The target is 7,8-dihydroneopterin aldolase from Kaistia.

Target sequence: MTDRIFINDLRFFGFHGVLPEEAVLGQRFRVDITAELDLAEAGRTDDLTKTVHYGEMAVLIEEIGRTHRYKLIEALAEAIAKAVFETYPPVERLTVRVTKPEAPVPLATGVISIEIERERPRD

Starting nanobody, numbered sequentially along the chain: QLQLVESGGGLVQAGGSMRLSCAASGFPFIFLMGWHRQAPGKQRELVAKIIASYTTYDDSVKGRFTISRDNTKNTVYLQMNSLKVEDTAVYYCAALTFEGGDVEKYWGQGTQVTVSS

Modelled complex:
Amino acid sequence: MTDRIFINDLRFFGFHGVLPEEAVLGQRFRVDITAELDLAEAGRTDDLTKTVHYGEMAVLIEEIGRTHRYKLIEALAEAIAKAVFETYPPVERLTVRVTKPEAPVPLATGVISIEIERERPRD
Amino acid sequence: QLQLVESGGGLVQAGGSMRLSCAASGFPFIFLMGWHRQAPGKQRELVAKIIASYTTYDDSVKGRFTISRDNTKNTVYLQMNSLKVEDTAVYYCAALTFEGGDVEKYWGQGTQVTVSS
């Protein structure tokens, strides 16, 4: 289980964060994901049903980020992971990184990110 | 209360057509709508789904079935043409949405489609 699909640099505007200013004004967010799945059959057969539609997945992730507000970007990452696993059965492991490039903190430089790694939930 | 209500199922002769509808109510936002089916003794399988403007179909129905969504009625449709006996199954509507701040997948009760030879 070493094959991967990367979707990097997904940008959207959202209202995530604990600060009242973040909830009212919003800010830009960046999401990067790595989905682990077996790509061998899809590659051999050129069969879209044997992989996942990564353009569709990107739109799903963007919609989640735009349409609901979480206090913690960790919670946003968890919601993204759950939606991907619910929507794309072939995905066995997912890494989700959420970045707040413009976080309202008193920093001269720096970019704040969190990253989670999840395996497909067992029943 | 969140509800998905399927309609339009029934008996149809092979080669015929049928349109299924699924009306969604009580959902604040739906990320994905789709149709699955389950034949007797088999696992539930994806038939078609729609996310924004993207549509996806199982190979066995590609070219014969069309999924569409009417956002003004919050309803998804499955137009089934050139029906085969193998299409006989219970068809379930599915939606991916928020509930209580969490992402959840919802299922309808299902509608029976029977294709006779």
């Amino acid at each position: 289980m070493t094959d991967r699909i990367f979707i990097n640099d997904l940008r959207f505007f959202g209202f995530h964060g604990v600060l009242p200013e973040e909830a009212v004004l919003g800010q830009r967010f960046r999401v990067d994901i790595t989905a682990e799945l077996d790509l061998a059959e899809a590659g051999r057969t050129d069969d879209l049903t044997k992989t996942v539609h990564y353009g569709e997945m990107a739109v799903l992730i963007e919609e989640i980020g735009r349409t609901h507000r979480y206090k913690l970007i960790e919670a946003l990452a968890e919601a993204i992971a759950k939606a991907v696993f619910e929507t794309y059965p072939p995905v066995e492991r997912l890494t989700v990184r959420v970045t707040k490039p413009e976080a309202p903190v008193p920093l001269a430089t720096g970019v704040i990110s969190i990253e989670i790694e999840r395996e497909r939930p067992r029943d | 209360q969140l509800q998905l209500v399927e309609s339009g199922g029934g008996l149809v002769q092979a080669g015929g057509s049928m349109r299924l509808s699924c009306a969604a109510s009580g959902f604040p936002f739906i990320f994905l709508m789709g149709w699955h089916r389950q034949a007797p003794g088999k696992q539930r399988e994806l038939v078609a789904k729609i996310i924004a403007s993207y549509t996806t179909y199982d190979d066995s129905v590609k070219g014969r079935f069309t999924i569409s969504r009417d956002n003004t009625k919050n309803t998804v449709y499955l137009q089934m043409n050139s029906l085969k006996v193998e299409d006989t199954a219970v068809y379930y509507c599915a939606a991916l949405t928020f509930e209580g701040g969490d992402v959840e997948k919802y299922w309808g009760q299902g509608t029976q489609v029977t294709v006779s030879s």

All structures and effects on binding described here are computed predictions, not measurements.

## Mutant 1: F31->N

The change F31->N, in the binder's CDR1, ranks lower than the starting design, which remains the incumbent, or best design so far. F31 lies against L60, E63 and I64 on a target helix. Asparagine is smaller and polar, so it probably cannot replace the ring's contact with the two aliphatic side chains. The mutant cannot be placed reliably on the target, leaving its own contacts unknown.

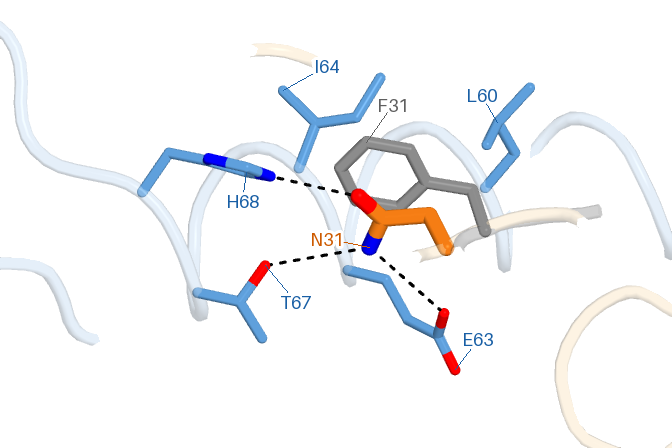
F31->N is shown with the old side chain in gray, the new one in orange, and target residues L60, E63, I64, T67 and H68 in blue. Throughout, dashed lines are the polar contacts of just the one model drawn; the text goes by what most predictions agree on, which may be fewer bonds.

## Mutant 2: F31->Q and L96->D

Combining F31->Q with L96->D in CDR3 is predicted to diminish binding. In the incumbent, F31 covers the patch around target L60, while L96 rests on target A83 and E86. No dependable binding geometry emerges for the mutant. Both changes remove hydrophobic surface, and aspartate may also be repelled by E86, but this pair cannot show how the cost is divided.

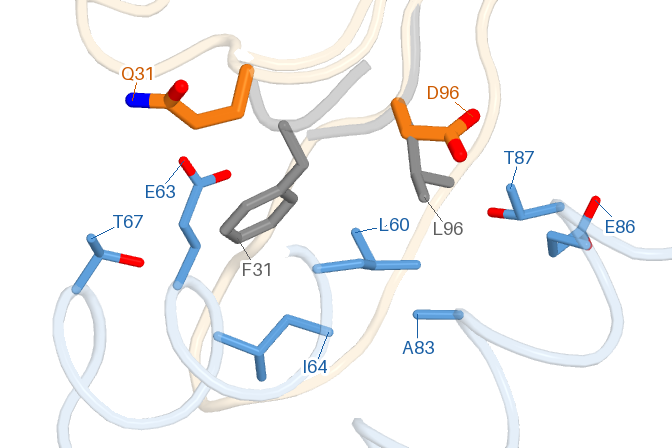
F31->Q and L96->D are laid onto the incumbent's pose near target L60, E63, I64, A83 and E86.

## Mutant 3: I51->Y

In CDR2, I51->Y is predicted to be damaging. I51 sits against target E56, a reminder that even a charged side chain offers carbon atoms for packing. The tyrosine's placement is uncertain, though a plausible reading is that its long, rigid ring fits poorly where the compact isoleucine sits.

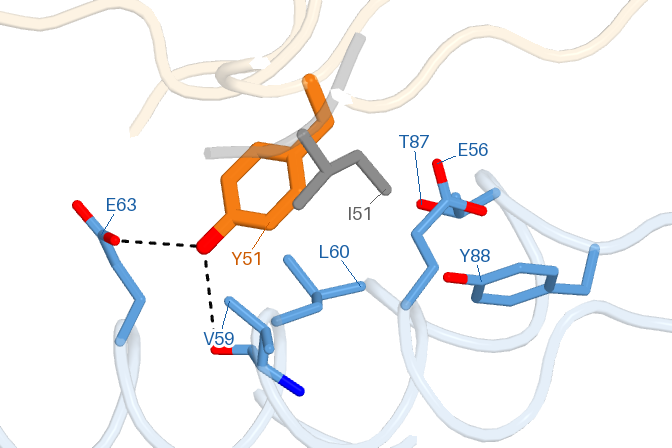
I51->Y appears with target E56, V59, L60, E63, T87 and Y88.

## Mutant 4: F31->Q

On its own, F31->Q ranks lower than the incumbent, so it needs no help from L96->D to do harm. Glutamine reaches farther than asparagine, yet still offers an amide where phenylalanine presents a nonpolar face to target L60 and I64. The modelled complex is too uncertain to give new contacts, but extra length does not appear to compensate.

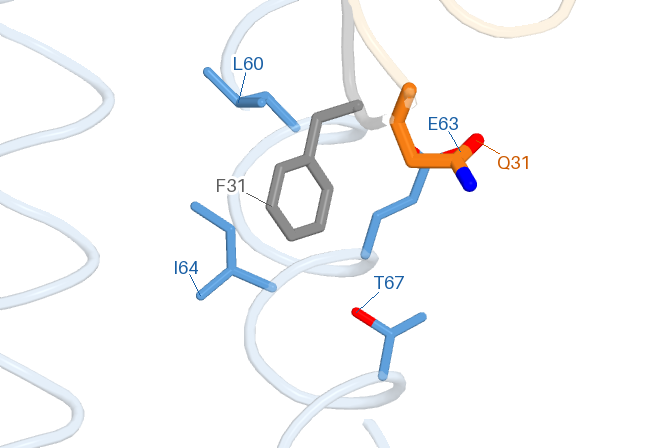
F31->Q is superposed on the incumbent's pose beside target L60, E63, I64 and T67.

## Mutant 5: F31->G

Removing the side chain with F31->G is predicted to diminish binding. Glycine has nothing to lay against target L60, E63 and I64, and it may loosen CDR1 as well. Although the mutant's position is unresolved, the result suggests that losing the ring is costly even when no amide is introduced.

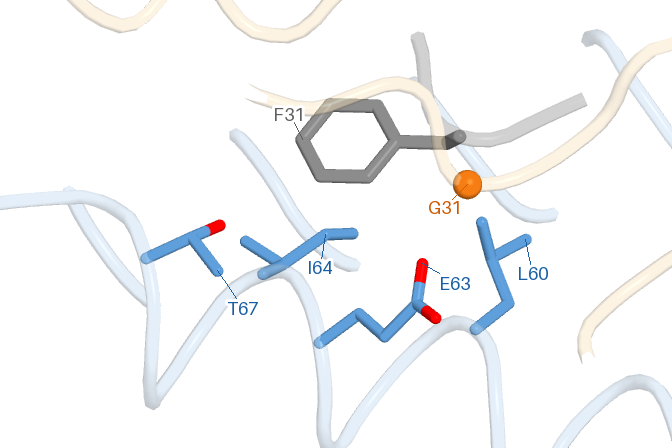
The site of F31->G is seen with target L60, E63, I64 and T67.

## Mutant 6: L96->K

The L96->K mutant ranks lower. Leucine touches target A83 and E86, and lysine could in principle pair with the glutamate, but there is no trustworthy structure to support such a bridge. Nonpolar packing probably matters more here: an opposite charge nearby does not necessarily repay the cost of taking a lysine out of water.

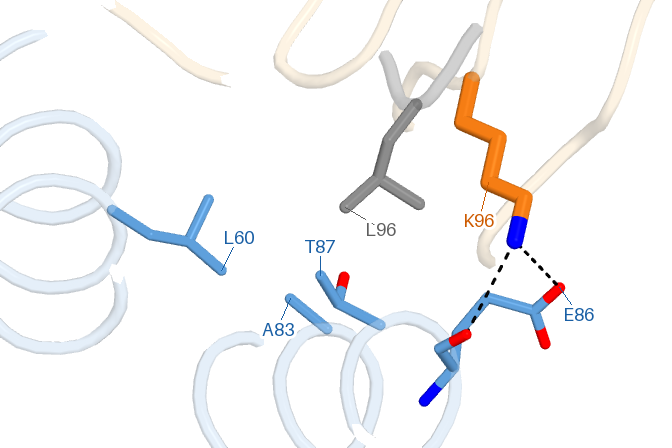
L96->K is drawn beside target L60, A83, E86 and T87.

## Mutant 7: L32->H and L96->N

Together, L32->H and L96->N are predicted to be damaging. The incumbent's two leucines meet one stretch of target helix, L32 at T87 and L96 at A83 and E86. Making both polar plausibly weakens that packing, although the new contacts cannot be assigned and neither change is tested separately.

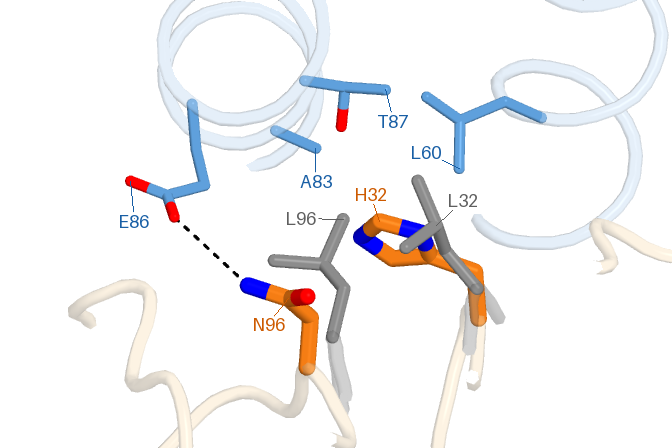
L32->H and L96->N appear with target L60, A83, E86 and T87.

## Mutant 8: I51->Y and V103->W

With I51->Y and V103->W, the design ranks far lower and has no reliably modelled position on the target. V103 in CDR3 nestles against target A79 and A83 and makes a backbone hydrogen bond to K82. Since I51->Y alone costs less, tryptophan seems to add to the damage. Alanines let a partner come close to a helix, and a bulky indole may prevent that approach.

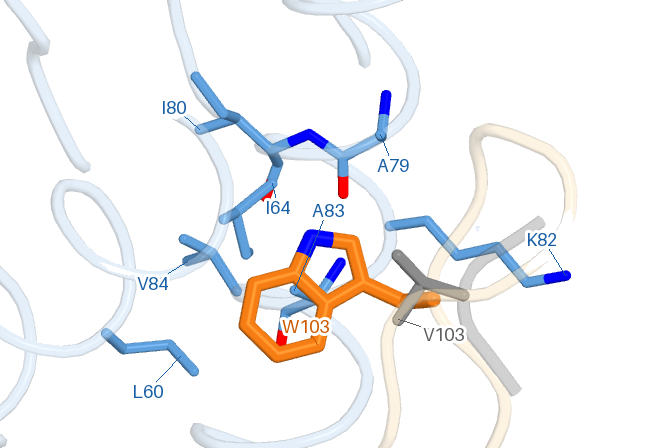
V103->W is laid onto the incumbent's pose among target residues including L60, I64, A79, K82 and A83.

## Mutant 9: T56->Y and K105->H

The pair T56->Y and K105->H is predicted to diminish binding. Binder T56 hydrogen-bonds to target E56, whereas binder K105 only grazes target E86. Tyrosine carries its hydroxyl much farther out, and histidine gives up most of the positive charge. Either could matter, and the mutant's structure is too uncertain to decide between them.

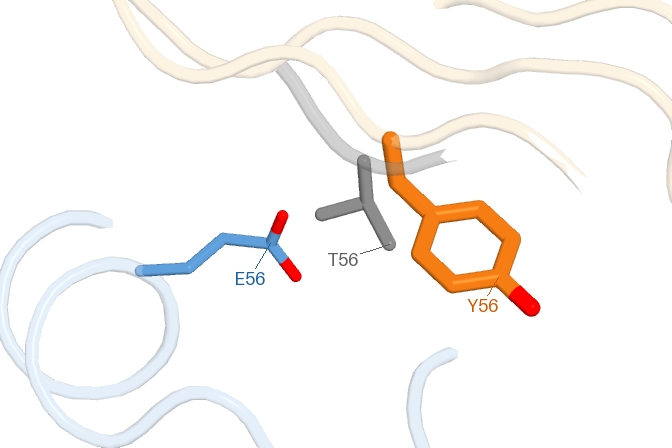
The binder's T56->Y change is shown with target E56.

## Mutant 10: G101->T

G101->T in CDR3 is predicted to boost binding greatly, and this mutant becomes the incumbent. Glycine offers only a backbone hydrogen bond to target Y70. Threonine instead fits against target Y70, A75, E78 and A79 and hydrogen-bonds to K82. With both a methyl and a hydroxyl, it appears well suited to a small site that is partly nonpolar and partly charged.

Contacts also shift elsewhere. Binder F29 gains target E63 and H68, binder F31 trades target E63 and I64 for A83, and binder T56 loses its hydrogen bond to target E56. The gain may therefore reflect a reseating of the nanobody as well as local packing.

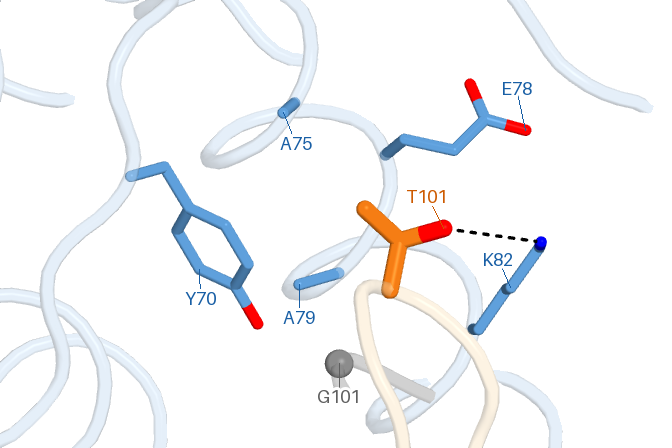
G101->T is shown with the old binder laid onto the new pose, beside target Y70, A75, E78, A79 and K82.

## Mutant 11: Y54->F and F98->L

Adding Y54->F and F98->L is predicted to be advantageous, and both are carried forward. Without the hydroxyl, F54 keeps target H53, E56 and V59 but no longer touches G55. L98 retains the phenylalanine's contacts with target I64, H68 and A79 while giving up A83. Binder T101 also loses its hydrogen bond to target K82. These losses do not explain the improvement, and neither change can be credited individually.

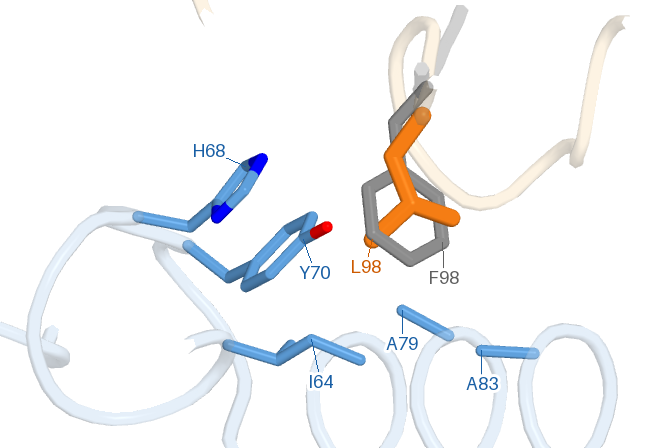
F98->L is drawn with target I64, H68, Y70, A79 and A83.

## Mutant 12: F31->Y and G100->E

The mutant bearing F31->Y and G100->E ranks far lower than the new incumbent. Y31 preserves the ring's contacts with target L60 and A83 and adds a hydrogen bond to T87. E100 keeps the backbone hydrogen bond that glycine makes to target Y70. The contacts thus reveal no cause, although glutamate might strain the loop or bring negative charge too near target E78.

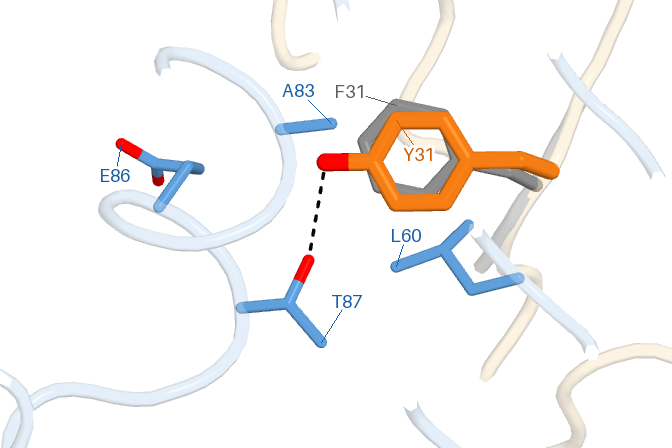
F31->Y in the double mutant appears beside target L60, A83, E86 and T87.

## Mutant 13: F31->Y

Taken alone, F31->Y is predicted to be tolerated, ranking about level with the incumbent, which keeps F31. The ring again meets target L60 and A83, and its new hydrogen bond to T87 brings no evident gain, perhaps because it merely replaces bonds to water. This comparison points to G100->E as the source of the previous drop, at least in the company of Y31.

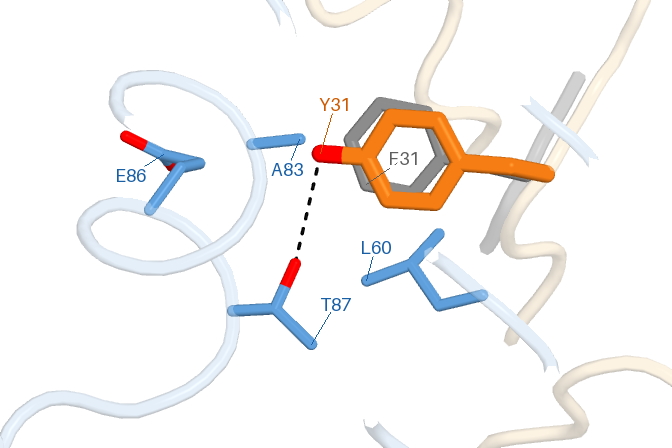
The single change F31->Y is shown with target L60, A83, E86 and T87.

## Mutant 14: K49->R

K49->R in CDR2 ranks higher and joins the incumbent. K49 forms a salt bridge with target E56 in the starting design, but by this stage it only brushes target T87. Arginine restores the bridge and also hydrogen-bonds to the backbone of T87. Its longer reach and broad guanidinium group probably allow it to serve both partners at once.

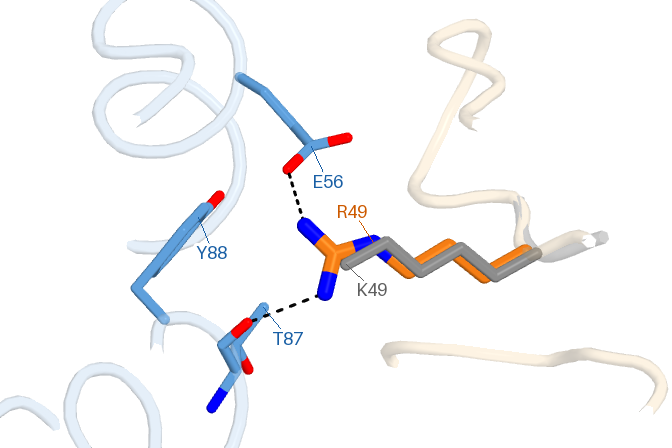
K49->R is seen with target E56, T87 and Y88.

## Mutant 15: F54->V

The ranking is essentially unchanged by F54->V, so F54 stays. Valine holds on to target E56 and V59 but loses H53. Elsewhere, binder I51 gains target L60, and binder T56 regains its hydrogen bond to E56. Binder T101 gives up target Y70 and A79 while gaining a backbone hydrogen bond to K82, and binder D102 loses its salt bridge to that lysine. The gains and losses may roughly cancel.

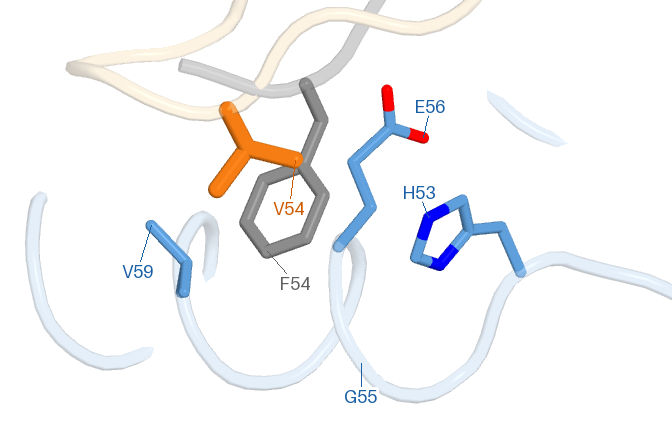
F54->V is drawn beside target H53, G55, E56 and V59.

## Mutant 16: D102->W

The CDR3 change D102->W is predicted to be damaging. Aspartate forms a salt bridge with target K82, whereas tryptophan finds no lasting partner, and a new contact between binder F54 and target G55 does not make up the difference. The likely cost is exchanging a charge pair for a large hydrophobic group with nothing to cover.

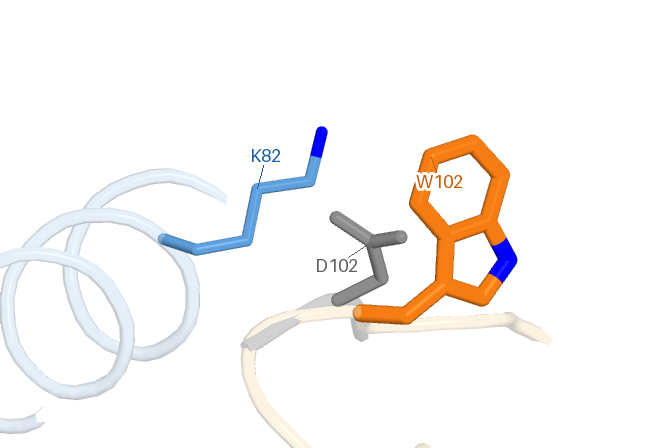
D102->W is shown with target K82.

## Mutant 17: L98->I

L98->I ranks about the same as the incumbent and is not adopted. Isoleucine maintains contact with target I64 and H68 but drops A79. This position seems to accept either branching pattern while a hydrophobic side chain still reaches the first two residues.

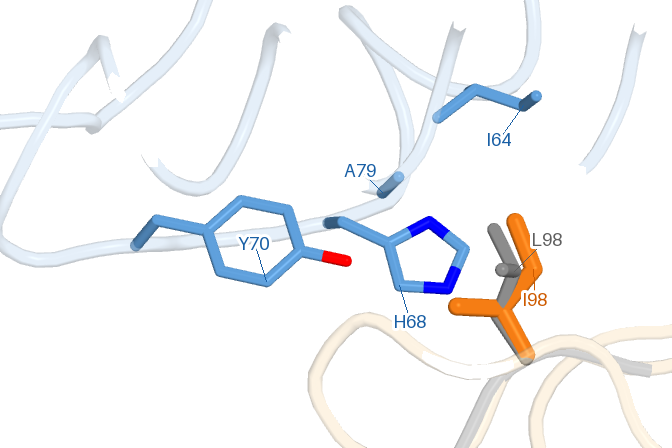
L98->I appears with target I64, H68, Y70 and A79.

## Mutant 18: K105->R

The change K105->R is predicted to be tolerated without clear benefit, and the incumbent stands. Arginine turns lysine's glancing contact with target E86 into a salt bridge. Such a pair may be worth little if water can readily reach it, and the contrast with K49->R shows how the same substitution depends on its surroundings.

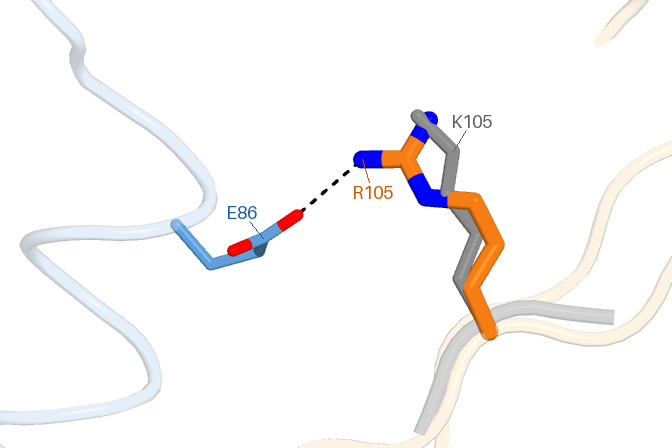
K105->R is drawn with target E86.

## Mutant 19: T101->Y

T101->Y is predicted to diminish binding sharply. Threonine fits against target Y70, A75, E78 and A79, while tyrosine keeps E78 and A79, loses the other two and leans on K82. The ring is probably too large for the recess that threonine occupies.

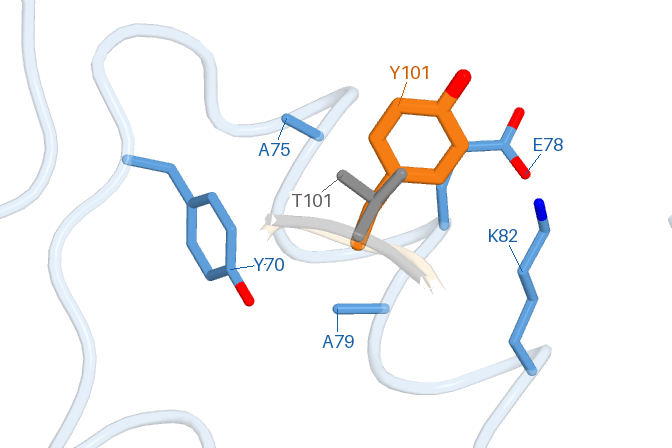
T101->Y is shown among target Y70, A75, E78, A79 and K82.

## The final design and what the target favors

The best design overall is mutant 14, which carries K49->R, Y54->F, F98->L and G101->T. It ranks far higher than the start, and its interface is modelled with confidence.

Final sequence: QLQLVESGGGLVQAGGSMRLSCAASGFPFIFLMGWHRQAPGKQRELVARIIASFTTYDDSVKGRFTISRDNTKNTVYLQMNSLKVEDTAVYYCAALTLEGTDVEKYWGQGTQVTVSS

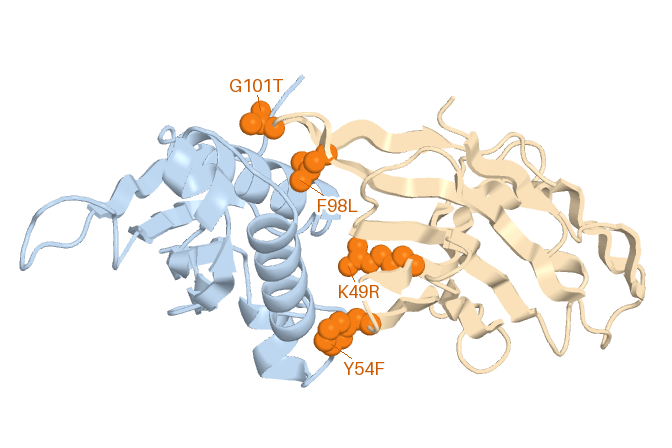
The whole final complex has the target in pale blue, the binder in pale orange and the side chains that differ from the start as orange spheres.

The predictions favor a binder that covers the target's helices with well-fitted hydrophobic side chains, supported by a few charge pairs. Binder position 31 prefers an aromatic ring, phenylalanine or tyrosine, over target L60 and A83. Leucine or isoleucine serves at 98 against target I64 and H68, and phenylalanine or valine at 54 against target E56 and V59. Binder I51, L96 and V103 are best left aliphatic among the options tried, while F29, never varied, covers target T67 and H68.

The largest predicted gain comes from threonine at binder position 101, which reaches target Y70, A75, E78 and A79 and far outranks both glycine and tyrosine. Among the binder's charged residues, the predictions favor arginine at 49, linking target E56 to the backbone of T87, and keeping aspartate at 102 opposite target K82.

They argue against amides or glycine at binder position 31, lysine at 96, and large aromatics at 51, 101 and 102. Judging from paired changes, glutamate at 100 and tryptophan at 103 are also best avoided. An extra hydrogen bond or salt bridge alone does not assure stronger predicted binding on this surface, where the size and fit of a side chain appear to count for more.